# Designing a minibinder against a PPOX class F420-dependent oxidoreductase

An arginine on a loop of the target sat in the middle of the binding site, with acidic loop residues to one side and a hydrophobic patch of strand to the other. The target was a PPOX class F420-dependent oxidoreductase from Amycolatopsis, and the binder was a helical protein of 88 residues. All structures and effects on binding described here came from computer models, and none was measured in an experiment.

Target sequence: MAKNPTPRTLDEAALSAFIAEHTFGALATLKRDGRPHLSTVVYTWDPEAREIRISTTEERLKVKQLRNNPTASLYVSSADHWKFAVVEGKAELSEVTRTPDDGDRLYITLRAEKLYGTALDIA

Starting binder sequence: MNYKDYPTDELKYIKALLAGKIPPSSAQAIKTRIRSQKKANKADPEKIEFLDTILDVLELIIFFLKKFEPAGMTSEEQVAELKKIFGQ

A model of the two together, with the target as the first chain:
Amino acid sequence: MAKNPTPRTLDEAALSAFIAEHTFGALATLKRDGRPHLSTVVYTWDPEAREIRISTTEERLKVKQLRNNPTASLYVSSADHWKFAVVEGKAELSEVTRTPDDGDRLYITLRAEKLYGTALDIA
Amino acid sequence: MNYKDYPTDELKYIKALLAGKIPPSSAQAIKTRIRSQKKANKADPEKIEFLDTILDVLELIIFFLKKFEPAGMTSEEQVAELKKIFGQ
């Protein structure tokens, strides 16, 4: 059994490094009635711009929801769930690019208005 | 909620892909079929949510397959890596 593990908040550098070393997370968007919608996404992280970028297609529910309400959060977790980071902010949607093989694609860009997370070191 | 009403045929494409029974290159064609099913079922919000979730999974699979392509992995190696990433 772990002895007295102590939770700690992660600073900006640790949060940015953690987000950068992962590739997918849970995106939270808002349905029209205010209920959260959660979807699994693949993302990239730009630590200088403090931006998450997600490539998707125009017909997706998350895209319709973000057109209505740009409020979003991305949750990224370690495999054992003891370490996580959240990127909280408002999403911007790029222009749509038509592709013959993959529908009408666009980027969701989530700029961090708030970045937070904690770790519990079990070892 | 009655999960018996959800079509299982969409899941069998993902199962076949992960079992190596269809090539990874077919994943884009599978996405196109799922998009067509979303259009055909636009009046059924629970089915739309299910089909959208299937598209989420396919986006992840295609993302990782594209990362494996320059490495020259066989279909069997690609499936093994996907299983490590998505299911342990």

That arginine, target R60, was met by D52, L55 and D56 on the binder's third helix. Further along this helix, L60, F63 and F64 covered target T40, V42 and F24, while K31 and R35 on the second helix paired with target D102. Each round altered the template, meaning the best design up to that point, and was judged against it.

## Round 1: E to K at position 59

Changing E to K at position 59 was predicted to diminish binding sharply. This third-helix glutamate had formed a salt bridge with target R105, although it also lay near the like charge of target D102. The variant could not be placed on the target reliably. Losing the bridge and bringing a positive charge toward R105 probably outweighed any attraction to D102.

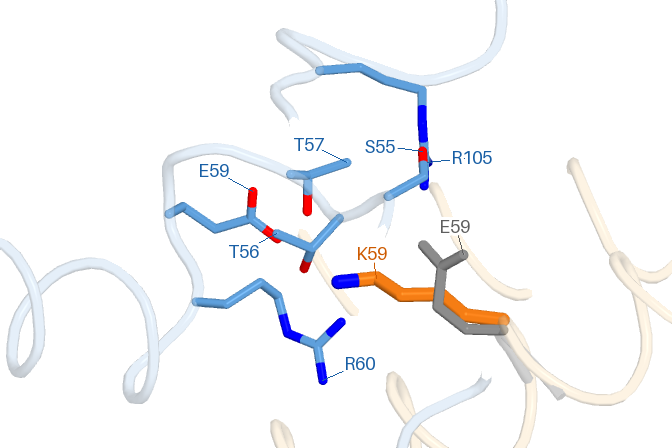
E to K at position 59, overlaid on the template's pose near target E59, R60 and R105, with the old side chain gray, the new one orange and target residues blue. Each close-up shows one of several predicted models, with close polar atoms joined by dashes; only those that persist from model to model count as bonds in the text.

## Round 2: I to R at position 85

With I changed to R at position 85, predicted binding diminished. The isoleucine, on the fourth helix, had only grazed target F24. The arginine hydrogen-bonded to target T23 and to the backbone of target A20 and H22, but the binder sat in a different pose, so these bonds were not simply additions to the existing interface.

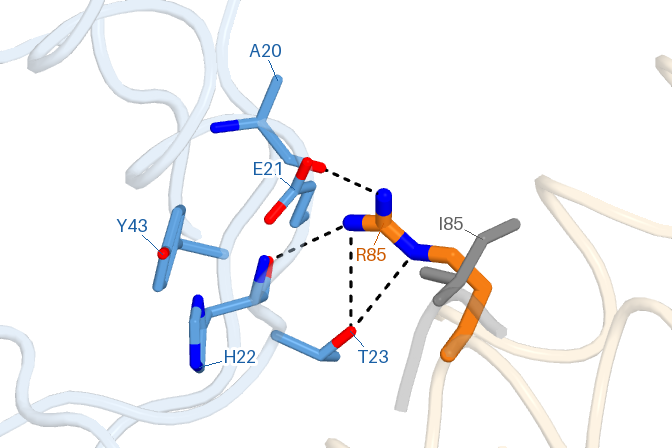
I to R at position 85 near target A20, H22 and T23, with the old binder overlaid on the new pose.

## Round 3: R to S at position 35

Changing R to S at position 35 left predicted binding about the same. The arginine had rested against target E59 and formed a salt bridge with target D102. Serine hydrogen-bonded to that same E59, and binder Q28 gained hydrogen bonds to target D102 and the backbone of D101, which may have made up for the lost bridge. The template kept R35.

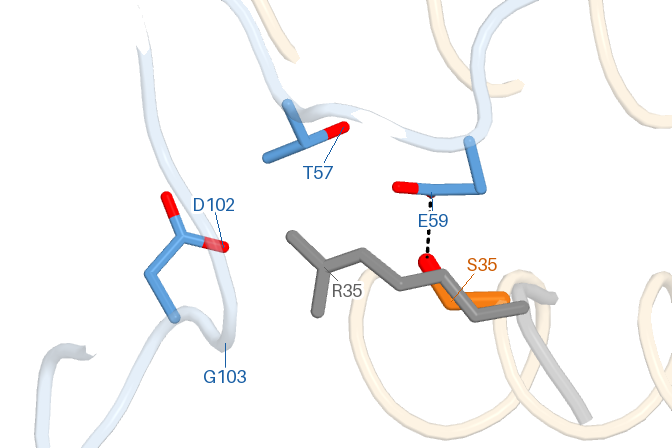
R to S at position 35, with target T57, E59 and D102.

## Round 4: L to Y at position 55

A large drop in binding was predicted for L to Y at position 55. The leucine had lain against target R60, whose long side chain offers a partly nonpolar surface. No dependable pose emerged with tyrosine, suggesting that its larger, rigid ring did not fit beside the arginine.

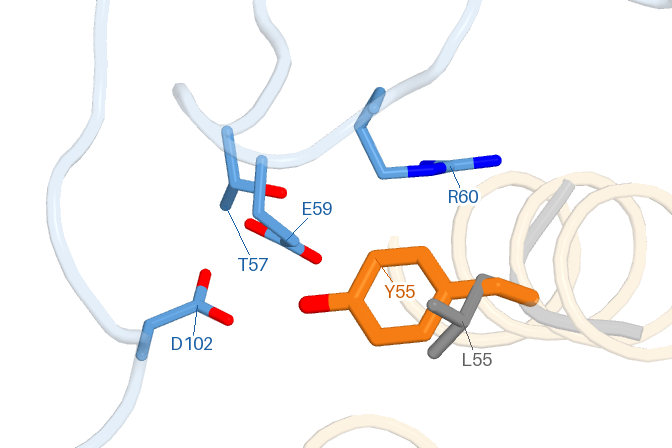
L to Y at position 55, overlaid on the template's pose near target E59 and R60.

## Round 5: L to Y at position 60

The change of L to Y at position 60 was predicted to diminish binding. Leucine had covered target T40 and V42, whereas tyrosine left both and leaned on target F24. Contact with the aromatic ring apparently did not repay the loss of a close fit against the strand.

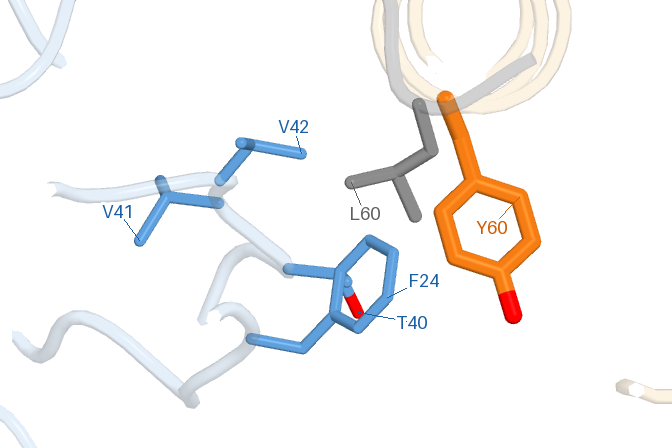
L to Y at position 60, with target F24, T40 and V42.

## Round 6: L to M at position 55, L to W at position 60 and F to K at position 64

Together, L to M at position 55, L to W at position 60 and F to K at position 64 were predicted to diminish binding severely. The original residues had contacted target R60, the T40 and V42 pair, and F24, respectively, and the variant had no trustworthy pose. Tryptophan may have been too bulky, and lysine is a poor substitute for a hydrophobic ring, but the effect could not be assigned to any one change.

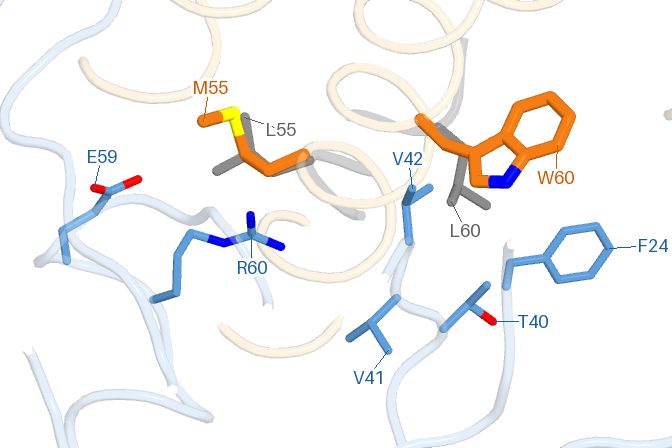
L to M at position 55 and L to W at position 60, overlaid on the template's pose near target F24, T40, V42 and R60.

## Round 7: Q to E at position 28

Changing Q to E at position 28 diminished predicted binding. The glutamine, on the second helix, had brushed target D101 and D102. Glutamate has nearly the same shape but brought a negative charge close to D102. Repulsion was the likely cost, and a new contact between binder F86 and target F24 did not offset it.

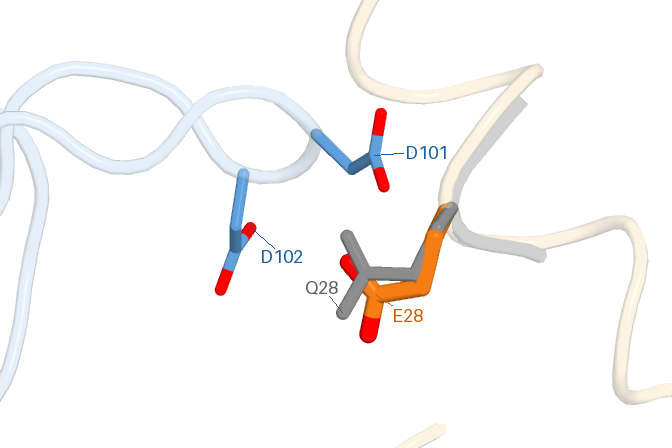
Q to E at position 28, with target D101 and D102.

## Round 8: I to V at position 85

For I to V at position 85, the model predicted essentially unchanged binding. The shorter valine lost the marginal contact with target F24 and made no other lasting one, which suggested that this contact had contributed little. I85 stayed in the template.

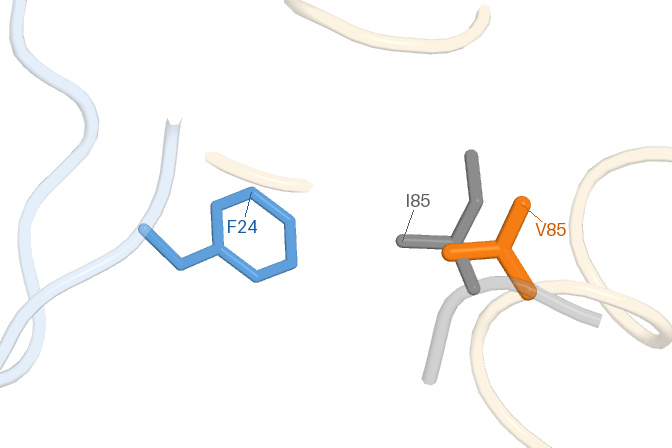
I to V at position 85, with target F24.

## Round 9: D to W at position 56

Replacing D with W at position 56 was predicted to diminish binding greatly. The aspartate had formed salt bridges with both target R60 and K62, and without it the model found no convincing pose. Tryptophan removed the charge and added considerable bulk, either of which could have disrupted this basic pocket.

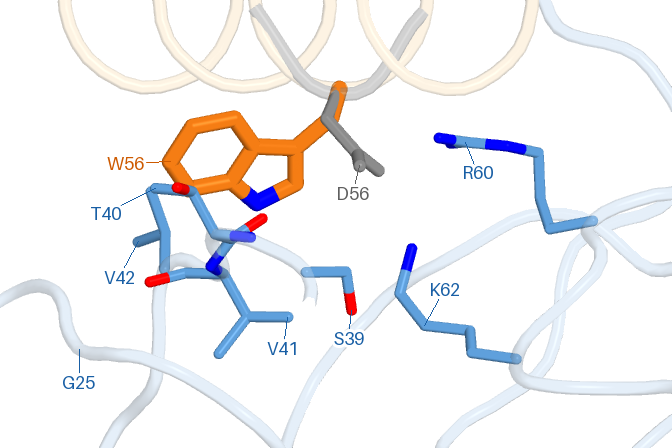
D to W at position 56, overlaid on the template's pose near target T40, R60 and K62.

## Round 10: K to I at position 38

Changing K to I at position 38 was predicted to boost binding. This second-helix lysine had hydrogen-bonded to the backbone of target E59, but had also held its positive charge near target R60. Isoleucine nestled against the same glutamate without that charge, so relief of repulsion and better packing may both have helped.

Elsewhere, binder Q28 gained a hydrogen bond to target D102, binder R35 reached target T57, and binder K39 formed a salt bridge with target D104. Binder D52 lost its packing against target R60. This variant became the template.

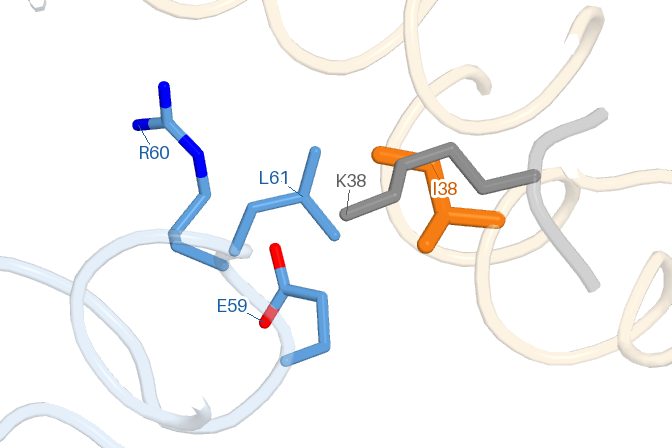
K to I at position 38, with target E59, R60 and L61.

## Round 11: K to R at position 31

A boost in predicted binding followed the change of K to R at position 31. Both residues formed a salt bridge with target D102, and both lay near the like charge of target R105. Binder K66 gained a bridge to D102, while binder R35 lost a hydrogen bond to the backbone of D102 and binder K39 lost its bridge to D104.

Arginine's broad charged group may have paired better with the aspartate, although the contacts alone did not explain the gain. R31 was carried forward.

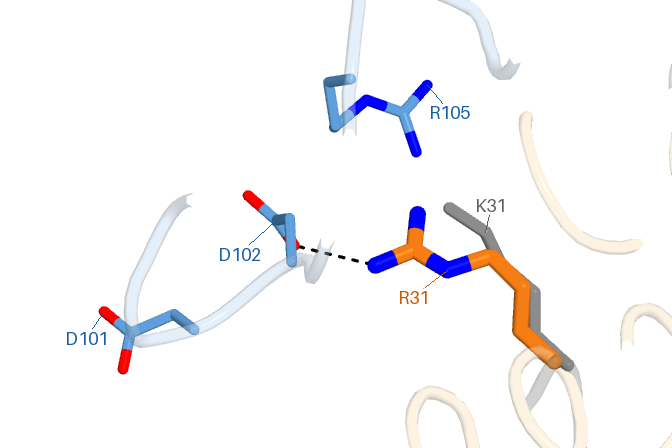
K to R at position 31, with target D101, D102 and R105.

## Round 12: I to K at position 48

Binding was predicted to diminish when I was changed to K at position 48. In this template the isoleucine, on the third helix, made light contact with target L61. Lysine instead placed its charge near target K64, probably turning a small hydrophobic contact into a repulsion.

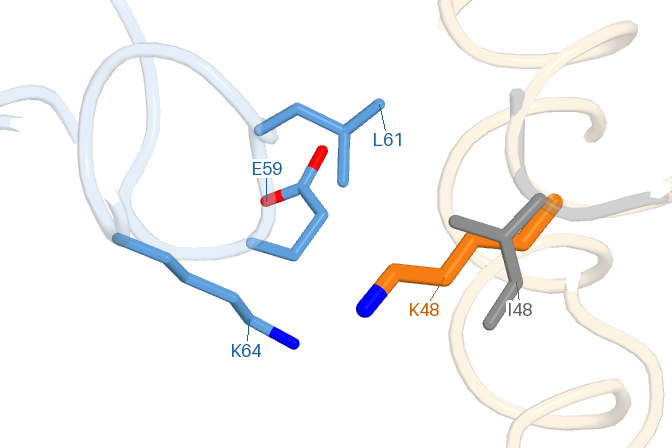
I to K at position 48, with target E59, L61 and K64.

## Round 13: I to V at position 14, L to I at position 60 and P to A at position 70

The combination of I to V at position 14, L to I at position 60 and P to A at position 70 was predicted to boost binding. Position 60 moved from contacting target T40 and V42 to contacting F24 and T40, and binder F63 also came to rest on F24. Unlike the tyrosine of round 5, isoleucine reached F24 while keeping hold of T40.

Positions 14 and 70 made no lasting target contact before or after, but could have affected the binder's own fold, as alanine suits a helix better than proline does. No single change could therefore be credited, and all three entered the template.

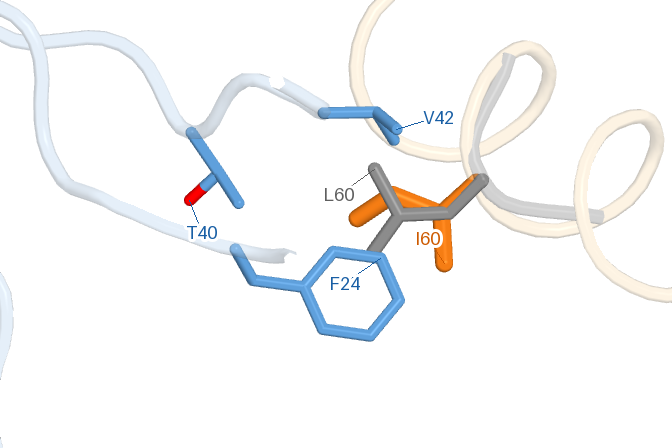
L to I at position 60, with target F24, T40 and V42.

## Round 14: I to N at position 38

Swapping I for N at position 38 diminished predicted binding. Isoleucine had sat snugly against target E59, which the polar asparagine scarcely reached. Since asparagine is also uncharged, this suggested that the gain in round 10 owed something to nonpolar packing as well as to any relief of repulsion.

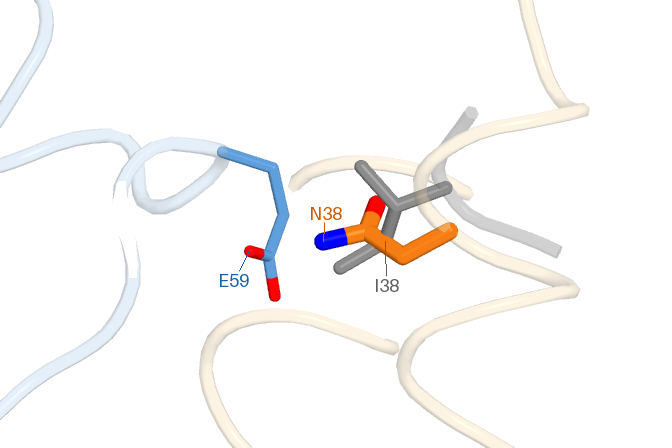
I to N at position 38, with target E59.

## Round 15: Q to L at position 28, I to V at position 48 and V to S at position 79

Predicted binding held about level with Q to L at position 28, I to V at position 48 and V to S at position 79. Leucine skimmed target D101 and D102 as glutamine had, valine kept the contact with target L61, and position 79 made no persistent target contact with either residue. This fitted the idea that charge had caused the losses in rounds 7 and 12, though opposing effects could have cancelled. None of the three was kept.

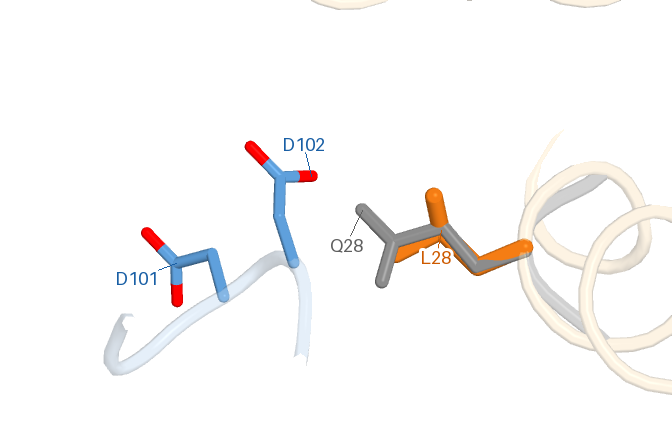
Q to L at position 28, with target D101 and D102.

## Round 16: K to L at position 47

Changing K to L at position 47 made no appreciable difference to predicted binding. Although it neighbored binder I48 on the third helix, this position had no stable contact with the target as either residue. The template retained K47.

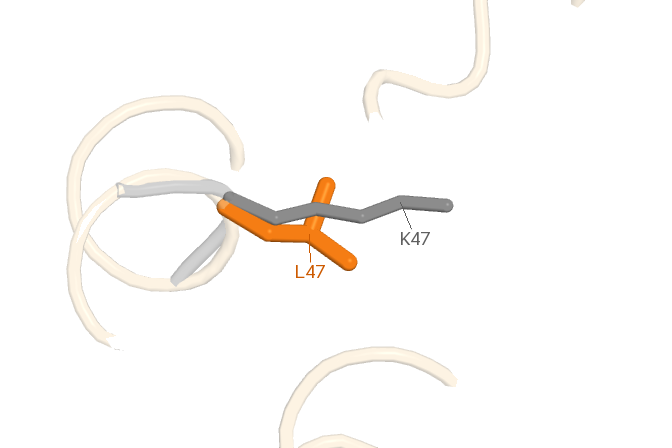
K to L at position 47, with no target residue close enough to be drawn.

## Round 17: K to R at position 39

The change of K to R at position 39 left predicted binding much as it was. The lysine, on the second helix, had hardly touched target E59, whereas arginine formed a salt bridge with it. Exposed salt bridges often add little because water already satisfies both charges, which may have applied here. The change was not adopted.

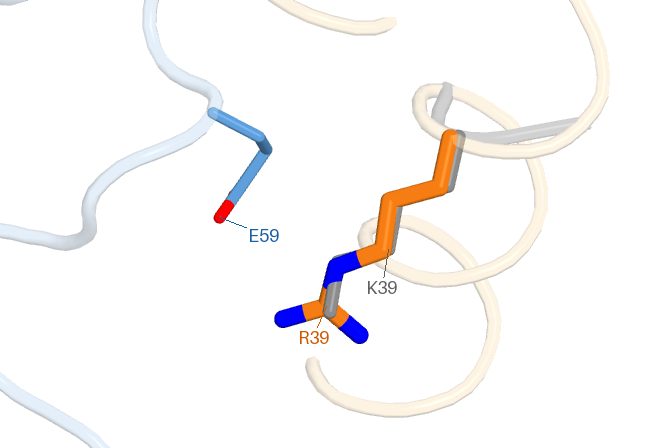
K to R at position 39, with target E59.

## The resulting design

The best design overall was the template from round 13. It carried I to V at position 14, K to R at position 31, K to I at position 38, L to I at position 60 and P to A at position 70. Its interface was modelled with confidence, and it was predicted to bind far better than the starting design.

Final binder sequence: MNYKDYPTDELKYVKALLAGKIPPSSAQAIRTRIRSQIKANKADPEKIEFLDTILDVLEIIIFFLKKFEAAGMTSEEQVAELKKIFGQ

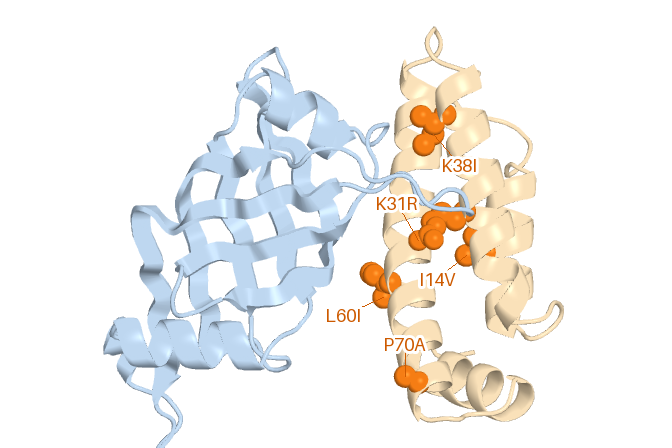
The whole final complex, with the target pale blue, the binder pale orange and the side chains that differ from the start as orange spheres.

## What this target wants from a binder

The predictions favored acidic binder residues opposite the target's basic ones: D52 at R60, D56 at R60 and K62, and E59 at R105. Beside them they favored compact nonpolar side chains, with binder L55 on target R60, I38 on target E59 and I48 on target L61. The hydrophobic patch around target F24, T40 and V42 was best covered by an aliphatic residue at position 60 alongside binder F63 and F64. Opposite target D102, arginine was preferred to lysine at position 31.

The predictions disfavored large aromatic rings at positions 55, 56 and 60, lysine at 48 or 59, glutamate at 28, lysine or asparagine at 38, and arginine at 85. New polar contacts at the edge of the site were not enough in themselves to boost predicted binding.